# Mutations in a minibinder against a DUF7665 domain-containing protein

The target is a DUF7665 domain-containing protein from Pseudomonadota.

Target sequence: MAAQVSPDELSLRADLASARFLSGQDRGRWRFNRLDWPFVFVGVFAPDGQEFVLRLDCKGFPTTAPTGGFWDLEGDCHLAAARWPSGGECMRLAFRPDWKNGHALYLPCDRESLVGHDAWPSQYPQLIWKPAKGISHYLEVVHDLLQGHDDVSAAA

Starting binder sequence: PIPPEEARRLILEEFKGKELDFSPDELMKIAKKIAKENGYDPNSEYADSIFWAVLATYREQRAAAAQ

Predicted structure:
Amino acid sequence: MAAQVSPDELSLRADLASARFLSGQDRGRWRFNRLDWPFVFVGVFAPDGQEFVLRLDCKGFPTTAPTGGFWDLEGDCHLAAARWPSGGECMRLAFRPDWKNGHALYLPCDRESLVGHDAWPSQYPQLIWKPAKGISHYLEVVHDLLQGHDDVSAAA
Amino acid sequence: PIPPEEARRLILEEFKGKELDFSPDELMKIAKKIAKENGYDPNSEYADSIFWAVLATYREQRAAAAQ
């Protein structure tokens, strides 16, 4: 039997070609890097123009939420803790280098972080993953939070 | 704890009459304000949970306004 692209990968590829995903790129919110199934690599932009690359494990997409963390493209490895987005309290809350060993973000839309948080679907229904929201939902949440990044200043 | 529907109502009151263009830091300030006004420590993990509710409601309201 010849190997075939799985339905999950086909769904992700369709999402990456969607108007919502392409609009996010056109608005300068994120930039597609590559797809190495089940991993998709997407750079997300902070206000200072710095690009933080997410590596998202999309196994089970779109039924199952993505999970992932920040990636060092040059080193082809998880981004070192010191290089993670930082600044205010929302950065410390969401972007925890030690959470799941940096392999997941502390977000209601992240597959690994939802485990053990059974109250999150009722508490934050607009943030939780749903298949119809697609990959851009995850990217928009990260982008919204990244607007608080300020690596060189702890104050306003 | 503040019930989810009450939290949403309090958050919507904070957004009332304002443009929906808040930074993450401004959203965190709203969360801390709500926590404090309802008898919770604004620097607690509970205030952090309110921040997620604020962000969720903010995103919902922005989506509705952008149609």

All structures and binding effects described here are predicted by computation, and none has been measured.

## Leucine 55 to isoleucine

Mutating leucine 55 to isoleucine gives a predicted loss in affinity. Leu55, on the binder's third helix, rests against target Leu127 and Leu145, whereas isoleucine reaches only Leu127. Both side chains are hydrophobic and equal in size, so branching nearer the backbone probably fits less well. The starting design is kept.

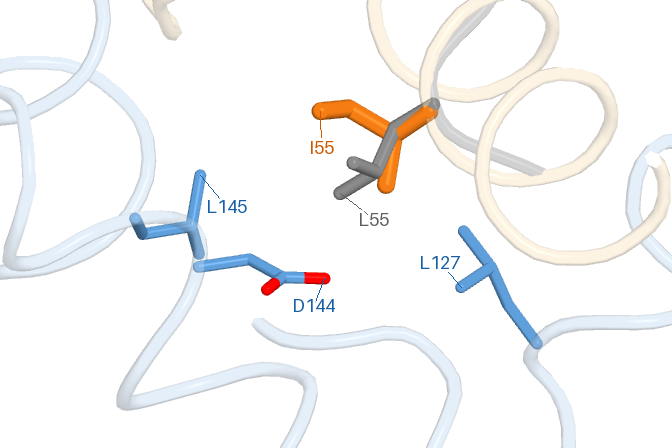
Leucine 55 (gray) to isoleucine (orange), with target Leu127, Asp144 and Leu145 in blue. Dashes in these pictures mark polar contacts in a single prediction; the text follows the consensus of the predictions, so the two can differ.

## Glutamate 60 to lysine and arginine 62 to methionine

With glutamate 60 to lysine and arginine 62 to methionine, the binder is predicted to engage the target far less strongly. Lys60 still meets target Gln126, while Met62 removes a like-charge pairing with target Arg29 and finds no steady partner. Neither explains the drop, but binder Trp52 and Leu55 both lose target Leu145, suggesting looser hydrophobic packing. Neither mutation is kept.

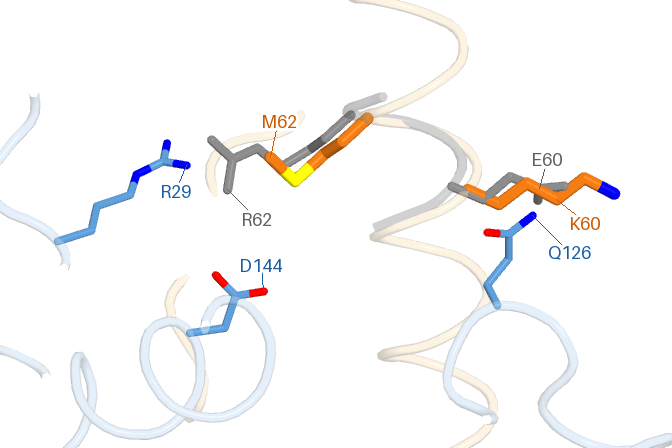
Glutamate 60 to lysine and arginine 62 to methionine, with target Arg29 and Gln126.

## Alanine 56 to methionine and arginine 59 to methionine

Relative to the starting design, alanine 56 to methionine with arginine 59 to methionine raises predicted affinity. On the third helix, the longer Met56 adds target His137 to alanine's contacts with Gln126 and Leu127. Met59 gives up salt bridges to target Glu140 and Asp144, but lies against Glu140 and Val141 and avoids a like-charge approach to target Arg20. Either mutation could be responsible, and both are carried forward.

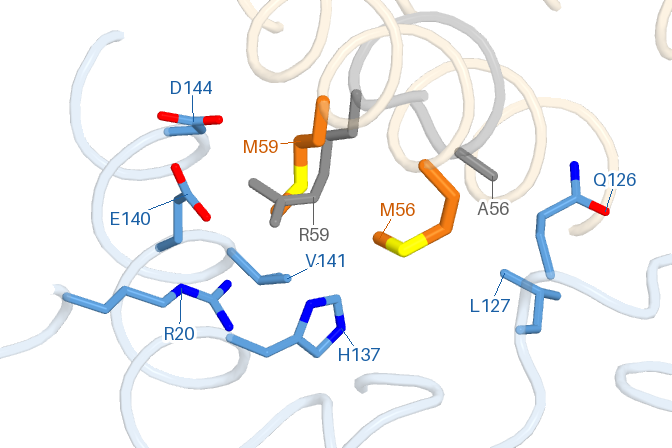
Alanine 56 and arginine 59 to methionine, with target Arg20, His137, Glu140 and Asp144.

## Aspartate 25 to glutamine

The aspartate 25 to glutamine variant is predicted to grip the target more tightly than the best design so far. Asp25, on the binder's second helix, only grazes target Gly88, Glu89 and Cys90. Glutamine hydrogen-bonds to the backbone of target Gly87 and Gly148 and settles against Cys90 and Gly148. Its amide can donate hydrogen bonds, unlike a carboxylate, which probably explains the gain. Gln25 is retained.

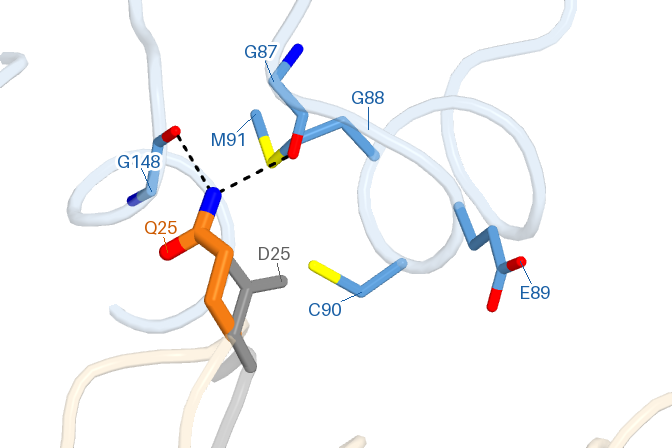
Aspartate 25 to glutamine, with target Gly87, Glu89, Cys90 and Gly148.

## Leucine 55 to phenylalanine and methionine 59 to arginine

Leucine 55 to phenylalanine with methionine 59 to arginine is predicted to enhance affinity. In the best design so far, Leu55 contacts only target Leu145, whereas the larger ring spans Leu127, Asp144 and Leu145. Arg59 restores the salt bridges to target Glu140 and Asp144. Broader packing and charge pairing may both contribute, and both mutations are carried forward.

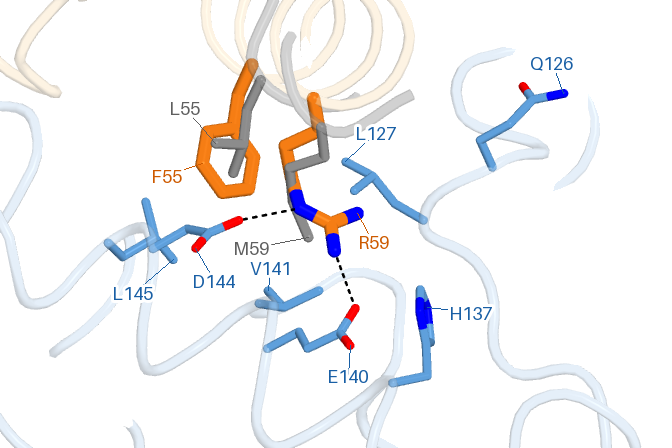
Leucine 55 to phenylalanine and methionine 59 to arginine, with target Leu127, Glu140, Asp144 and Leu145.

## Glutamine 25 to asparagine

When glutamine 25 to asparagine is modelled, the complex is about as stable as before. The shorter amide keeps the hydrogen bonds to the backbone of target Gly87 and Gly148 but loses the packing against Cys90 and Gly148. This suggests that hydrogen bonding matters more here than length. Gln25 stays.

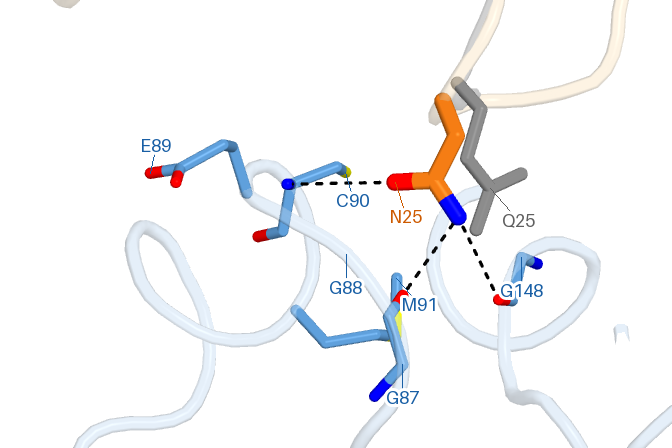
Glutamine 25 to asparagine, with target Gly87, Cys90 and Gly148.

## Phenylalanine 51 to methionine and phenylalanine 55 to methionine

Mutating phenylalanines 51 and 55 to methionine gives a large predicted loss in affinity. The rings sit one helical turn apart and share target Leu145, with binder Phe51 also covering target Cys90 and Leu93. The variant cannot be placed reliably on the target, so its contacts are unknown. Flexible methionines may replace the broad, rigid rings poorly, and both phenylalanines remain.

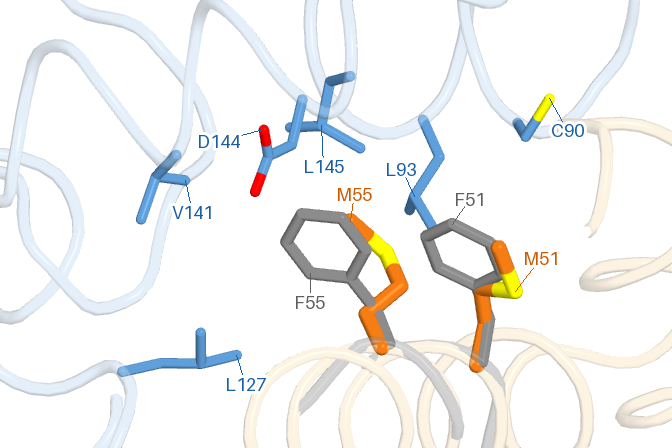
Phenylalanines 51 and 55 to methionine, overlaid on the earlier design's pose, with target Cys90, Leu93 and Leu145.

## Proline 24 to tryptophan and phenylalanine 55 to isoleucine

With proline 24 to tryptophan and phenylalanine 55 to isoleucine, predicted binding is far weaker than for the best design so far. Pro24, on the binder's second helix, fits against target Leu145, Gln147 and Gly148. No dependable bound structure emerges for the variant. Tryptophan may crowd this spot, and isoleucine has already fared poorly at position 55, but their effects are not separated. Both are discarded.

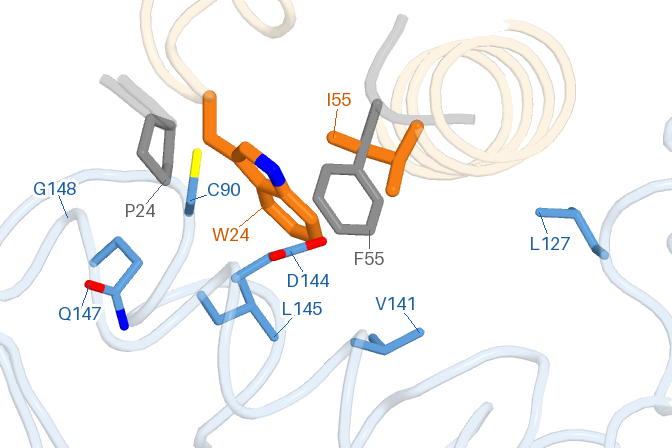
Proline 24 to tryptophan and phenylalanine 55 to isoleucine, with target Leu127, Leu145 and Gln147.

## Aspartate 48 to glutamate and arginine 59 to leucine

Against the best design so far, aspartate 48 to glutamate with arginine 59 to leucine lowers predicted affinity. Glu48, on the third helix, keeps its contact with target Leu93 but brings negative charge near target Glu89. Leu59 touches target Asp144 but cannot form arginine's salt bridges. Both changes plausibly worsen the charge match, and neither is adopted.

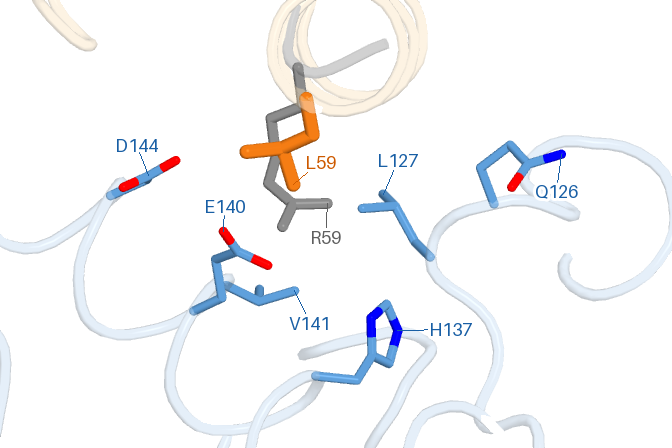
Arginine 59 to leucine, with target Glu140, Val141 and Asp144.

## Asparagine 43 to histidine and methionine 56 to tryptophan

The binder carrying asparagine 43 to histidine and methionine 56 to tryptophan is expected to hold the target less tightly. Loop position 43 only brushes target Glu89 with either side chain. Met56 lies along target Tyr124, Pro125, Gln126 and Leu127, while tryptophan retains only Gln126 and Leu127. The bulky ring may follow this target loop poorly, although it is not tested alone. The variant is set aside.

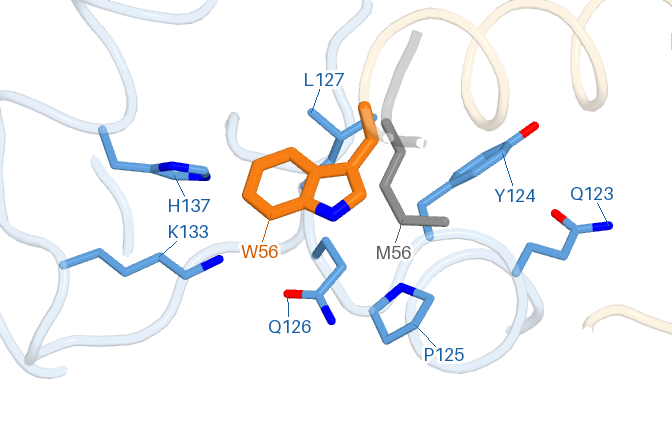
Methionine 56 to tryptophan, with target Tyr124, Pro125, Gln126 and Leu127.

## Methionine 56 to glycine and threonine 57 to isoleucine

Methionine 56 to glycine with threonine 57 to isoleucine is roughly neutral for predicted affinity. Glycine loses nearly all contact with the target loop, and Ile57 just reaches target Gln126, where threonine had no steady partner. New packing of binder Ala53 against target Tyr124, and of binder Phe55 against target Val141, may compensate. Neither mutation is carried forward.

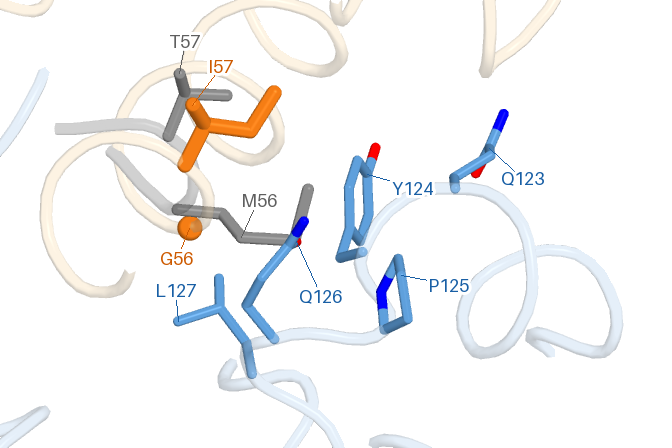
Methionine 56 to glycine and threonine 57 to isoleucine, with target Tyr124, Gln126 and Leu127.

## Phenylalanine 55 to leucine and methionine 56 to valine

Phenylalanine 55 to leucine with methionine 56 to valine destabilizes the modelled complex. Leu55 keeps target Asp144 but loses Leu127 and Leu145, while Val56 exchanges target Tyr124 and Pro125 for His137. Binder Gln25 also loses its hydrogen bond to target Gly87. Reduced hydrophobic packing is a likely cause, though either mutation could contribute. Phe55 and Met56 remain.

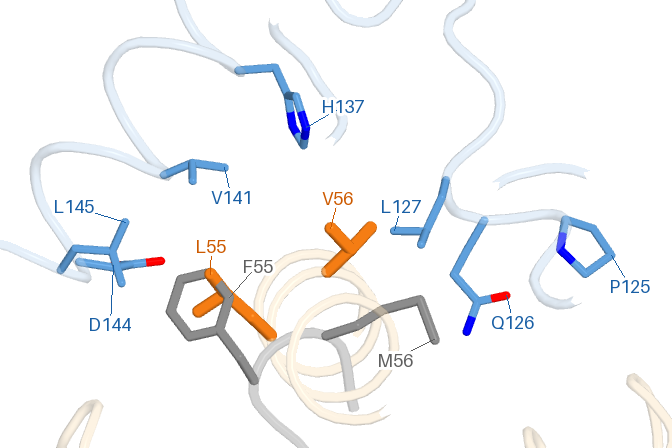
Phenylalanine 55 to leucine and methionine 56 to valine, with target Leu127, His137 and Leu145.

## Tryptophan 52 to glutamine

Mutating tryptophan 52 to glutamine brings a large loss in computed affinity. From the binder's third helix, Trp52 contacts target Leu93, Ala94, Tyr106, Leu107, Pro108, Tyr124 and Leu145. The variant has no trustworthy placement on the target, probably because a smaller, polar side chain cannot fill this largely hydrophobic pocket. Trp52 is kept.

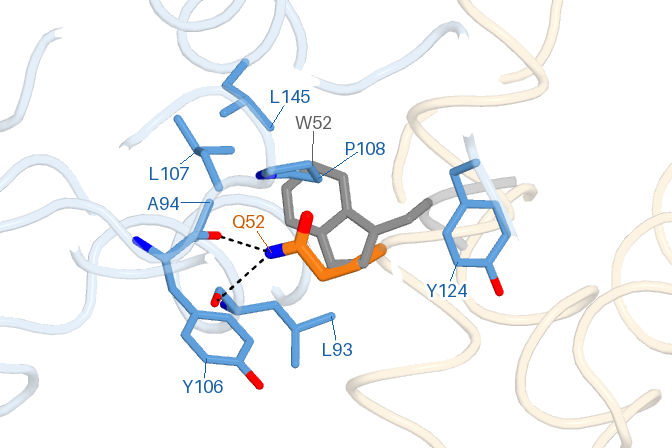
Tryptophan 52 to glutamine, with target Leu93, Tyr106, Pro108, Tyr124 and Leu145.

## Aspartate 21 to lysine and methionine 56 to glycine

With aspartate 21 to lysine and methionine 56 to glycine, the binder is predicted to engage the target about as strongly as the best design so far. Loop position 21 makes no lasting target contact with either charge. Gly56 again surrenders methionine's packing, and binder Ala53 again meets target Tyr124, perhaps offsetting the loss. Neither mutation is retained.

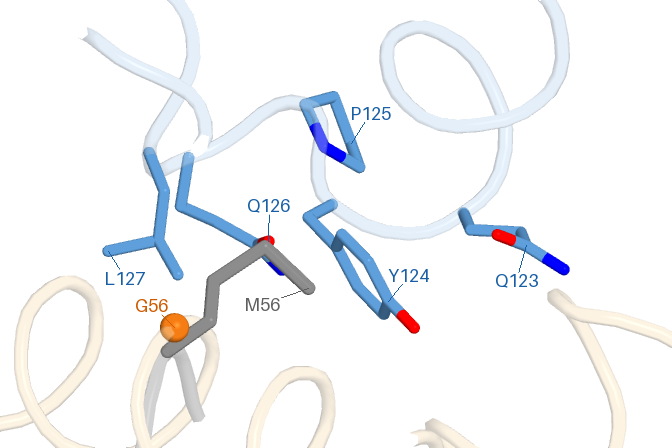
Methionine 56 to glycine, with target Tyr124, Pro125, Gln126 and Leu127.

## Proline 4 to asparagine and methionine 56 to glycine

Proline 4 to asparagine with methionine 56 to glycine leaves predicted affinity near that of the best design so far. Pro4, on the binder's first helix, has no steady target partner, whereas asparagine hydrogen-bonds to the backbone of target Ser122 and touches Gln123. Gly56 only skims target Gln126 and Leu127. The other Gly56 variants fare similarly, so the new contacts appear to add little. Pro4 and Met56 stay.

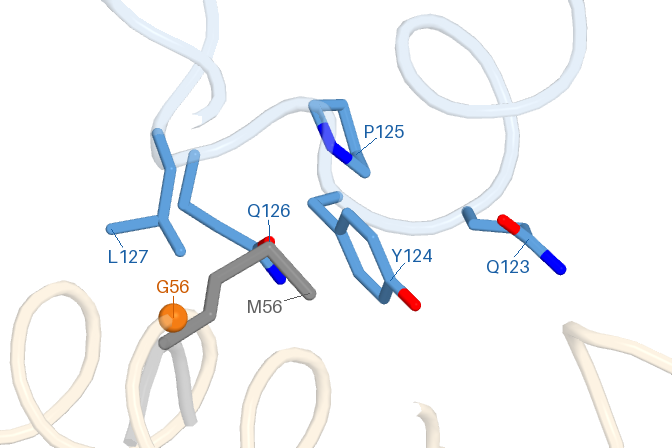
Methionine 56 to glycine, with the target segment from Gln123 to Leu127.

## Tryptophan 52 to methionine and methionine 56 to leucine

The binder carrying tryptophan 52 to methionine and methionine 56 to leucine is predicted to grip far less tightly. Its bound position is too uncertain to assign contacts. Together with the glutamine variant at position 52, this suggests that the pocket needs tryptophan's size and shape as well as its hydrophobicity, although Leu56 may contribute. Neither mutation is kept.

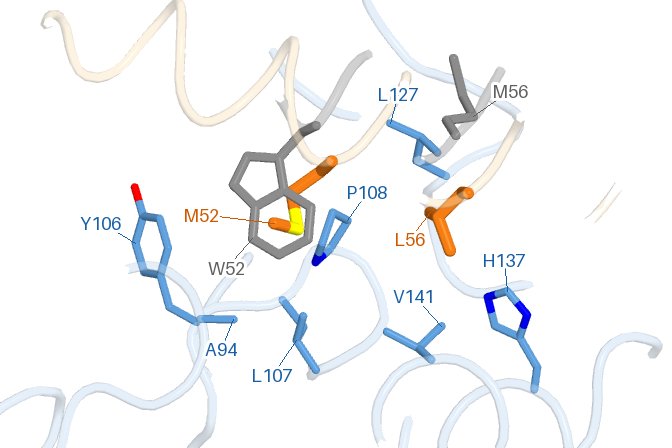
Tryptophan 52 to methionine and methionine 56 to leucine, with target Tyr106, Pro108 and Leu127.

## The final design and what the target favors

The best design overall carries aspartate 25 to glutamine, leucine 55 to phenylalanine and alanine 56 to methionine. It is predicted to bind far better than the starting design, and its interface is modelled with confidence.

Final binder sequence: PIPPEEARRLILEEFKGKELDFSPQELMKIAKKIAKENGYDPNSEYADSIFWAVFMTYREQRAAAAQ

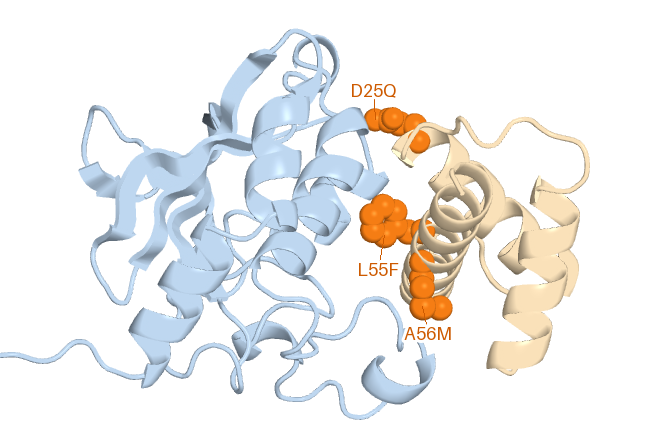
The final complex, with the target pale blue, the binder pale orange and side chains that differ from the start as orange spheres.

The predictions favor an aromatic face on the binder's third helix, with Trp52 in the hydrophobic pocket and Phe51 and Phe55 around target Leu145. The evidence is clearest for Trp52, since the phenylalanines are changed only in paired mutations. At binder position 25, they favor an amide, glutamine or asparagine, that can hydrogen-bond to the backbone of target Gly87 and Gly148.

Binder Arg59 complements target Glu140 and Asp144, although one variant improves without it. Binder position 56 is more permissive, with methionine and glycine variants faring alike. The predictions disfavor smaller replacements for the aromatic residues, and isoleucine at position 55. More tentatively, from paired mutations, they argue against tryptophan at binder positions 24 and 56 and against bringing negative charge close to target Glu89.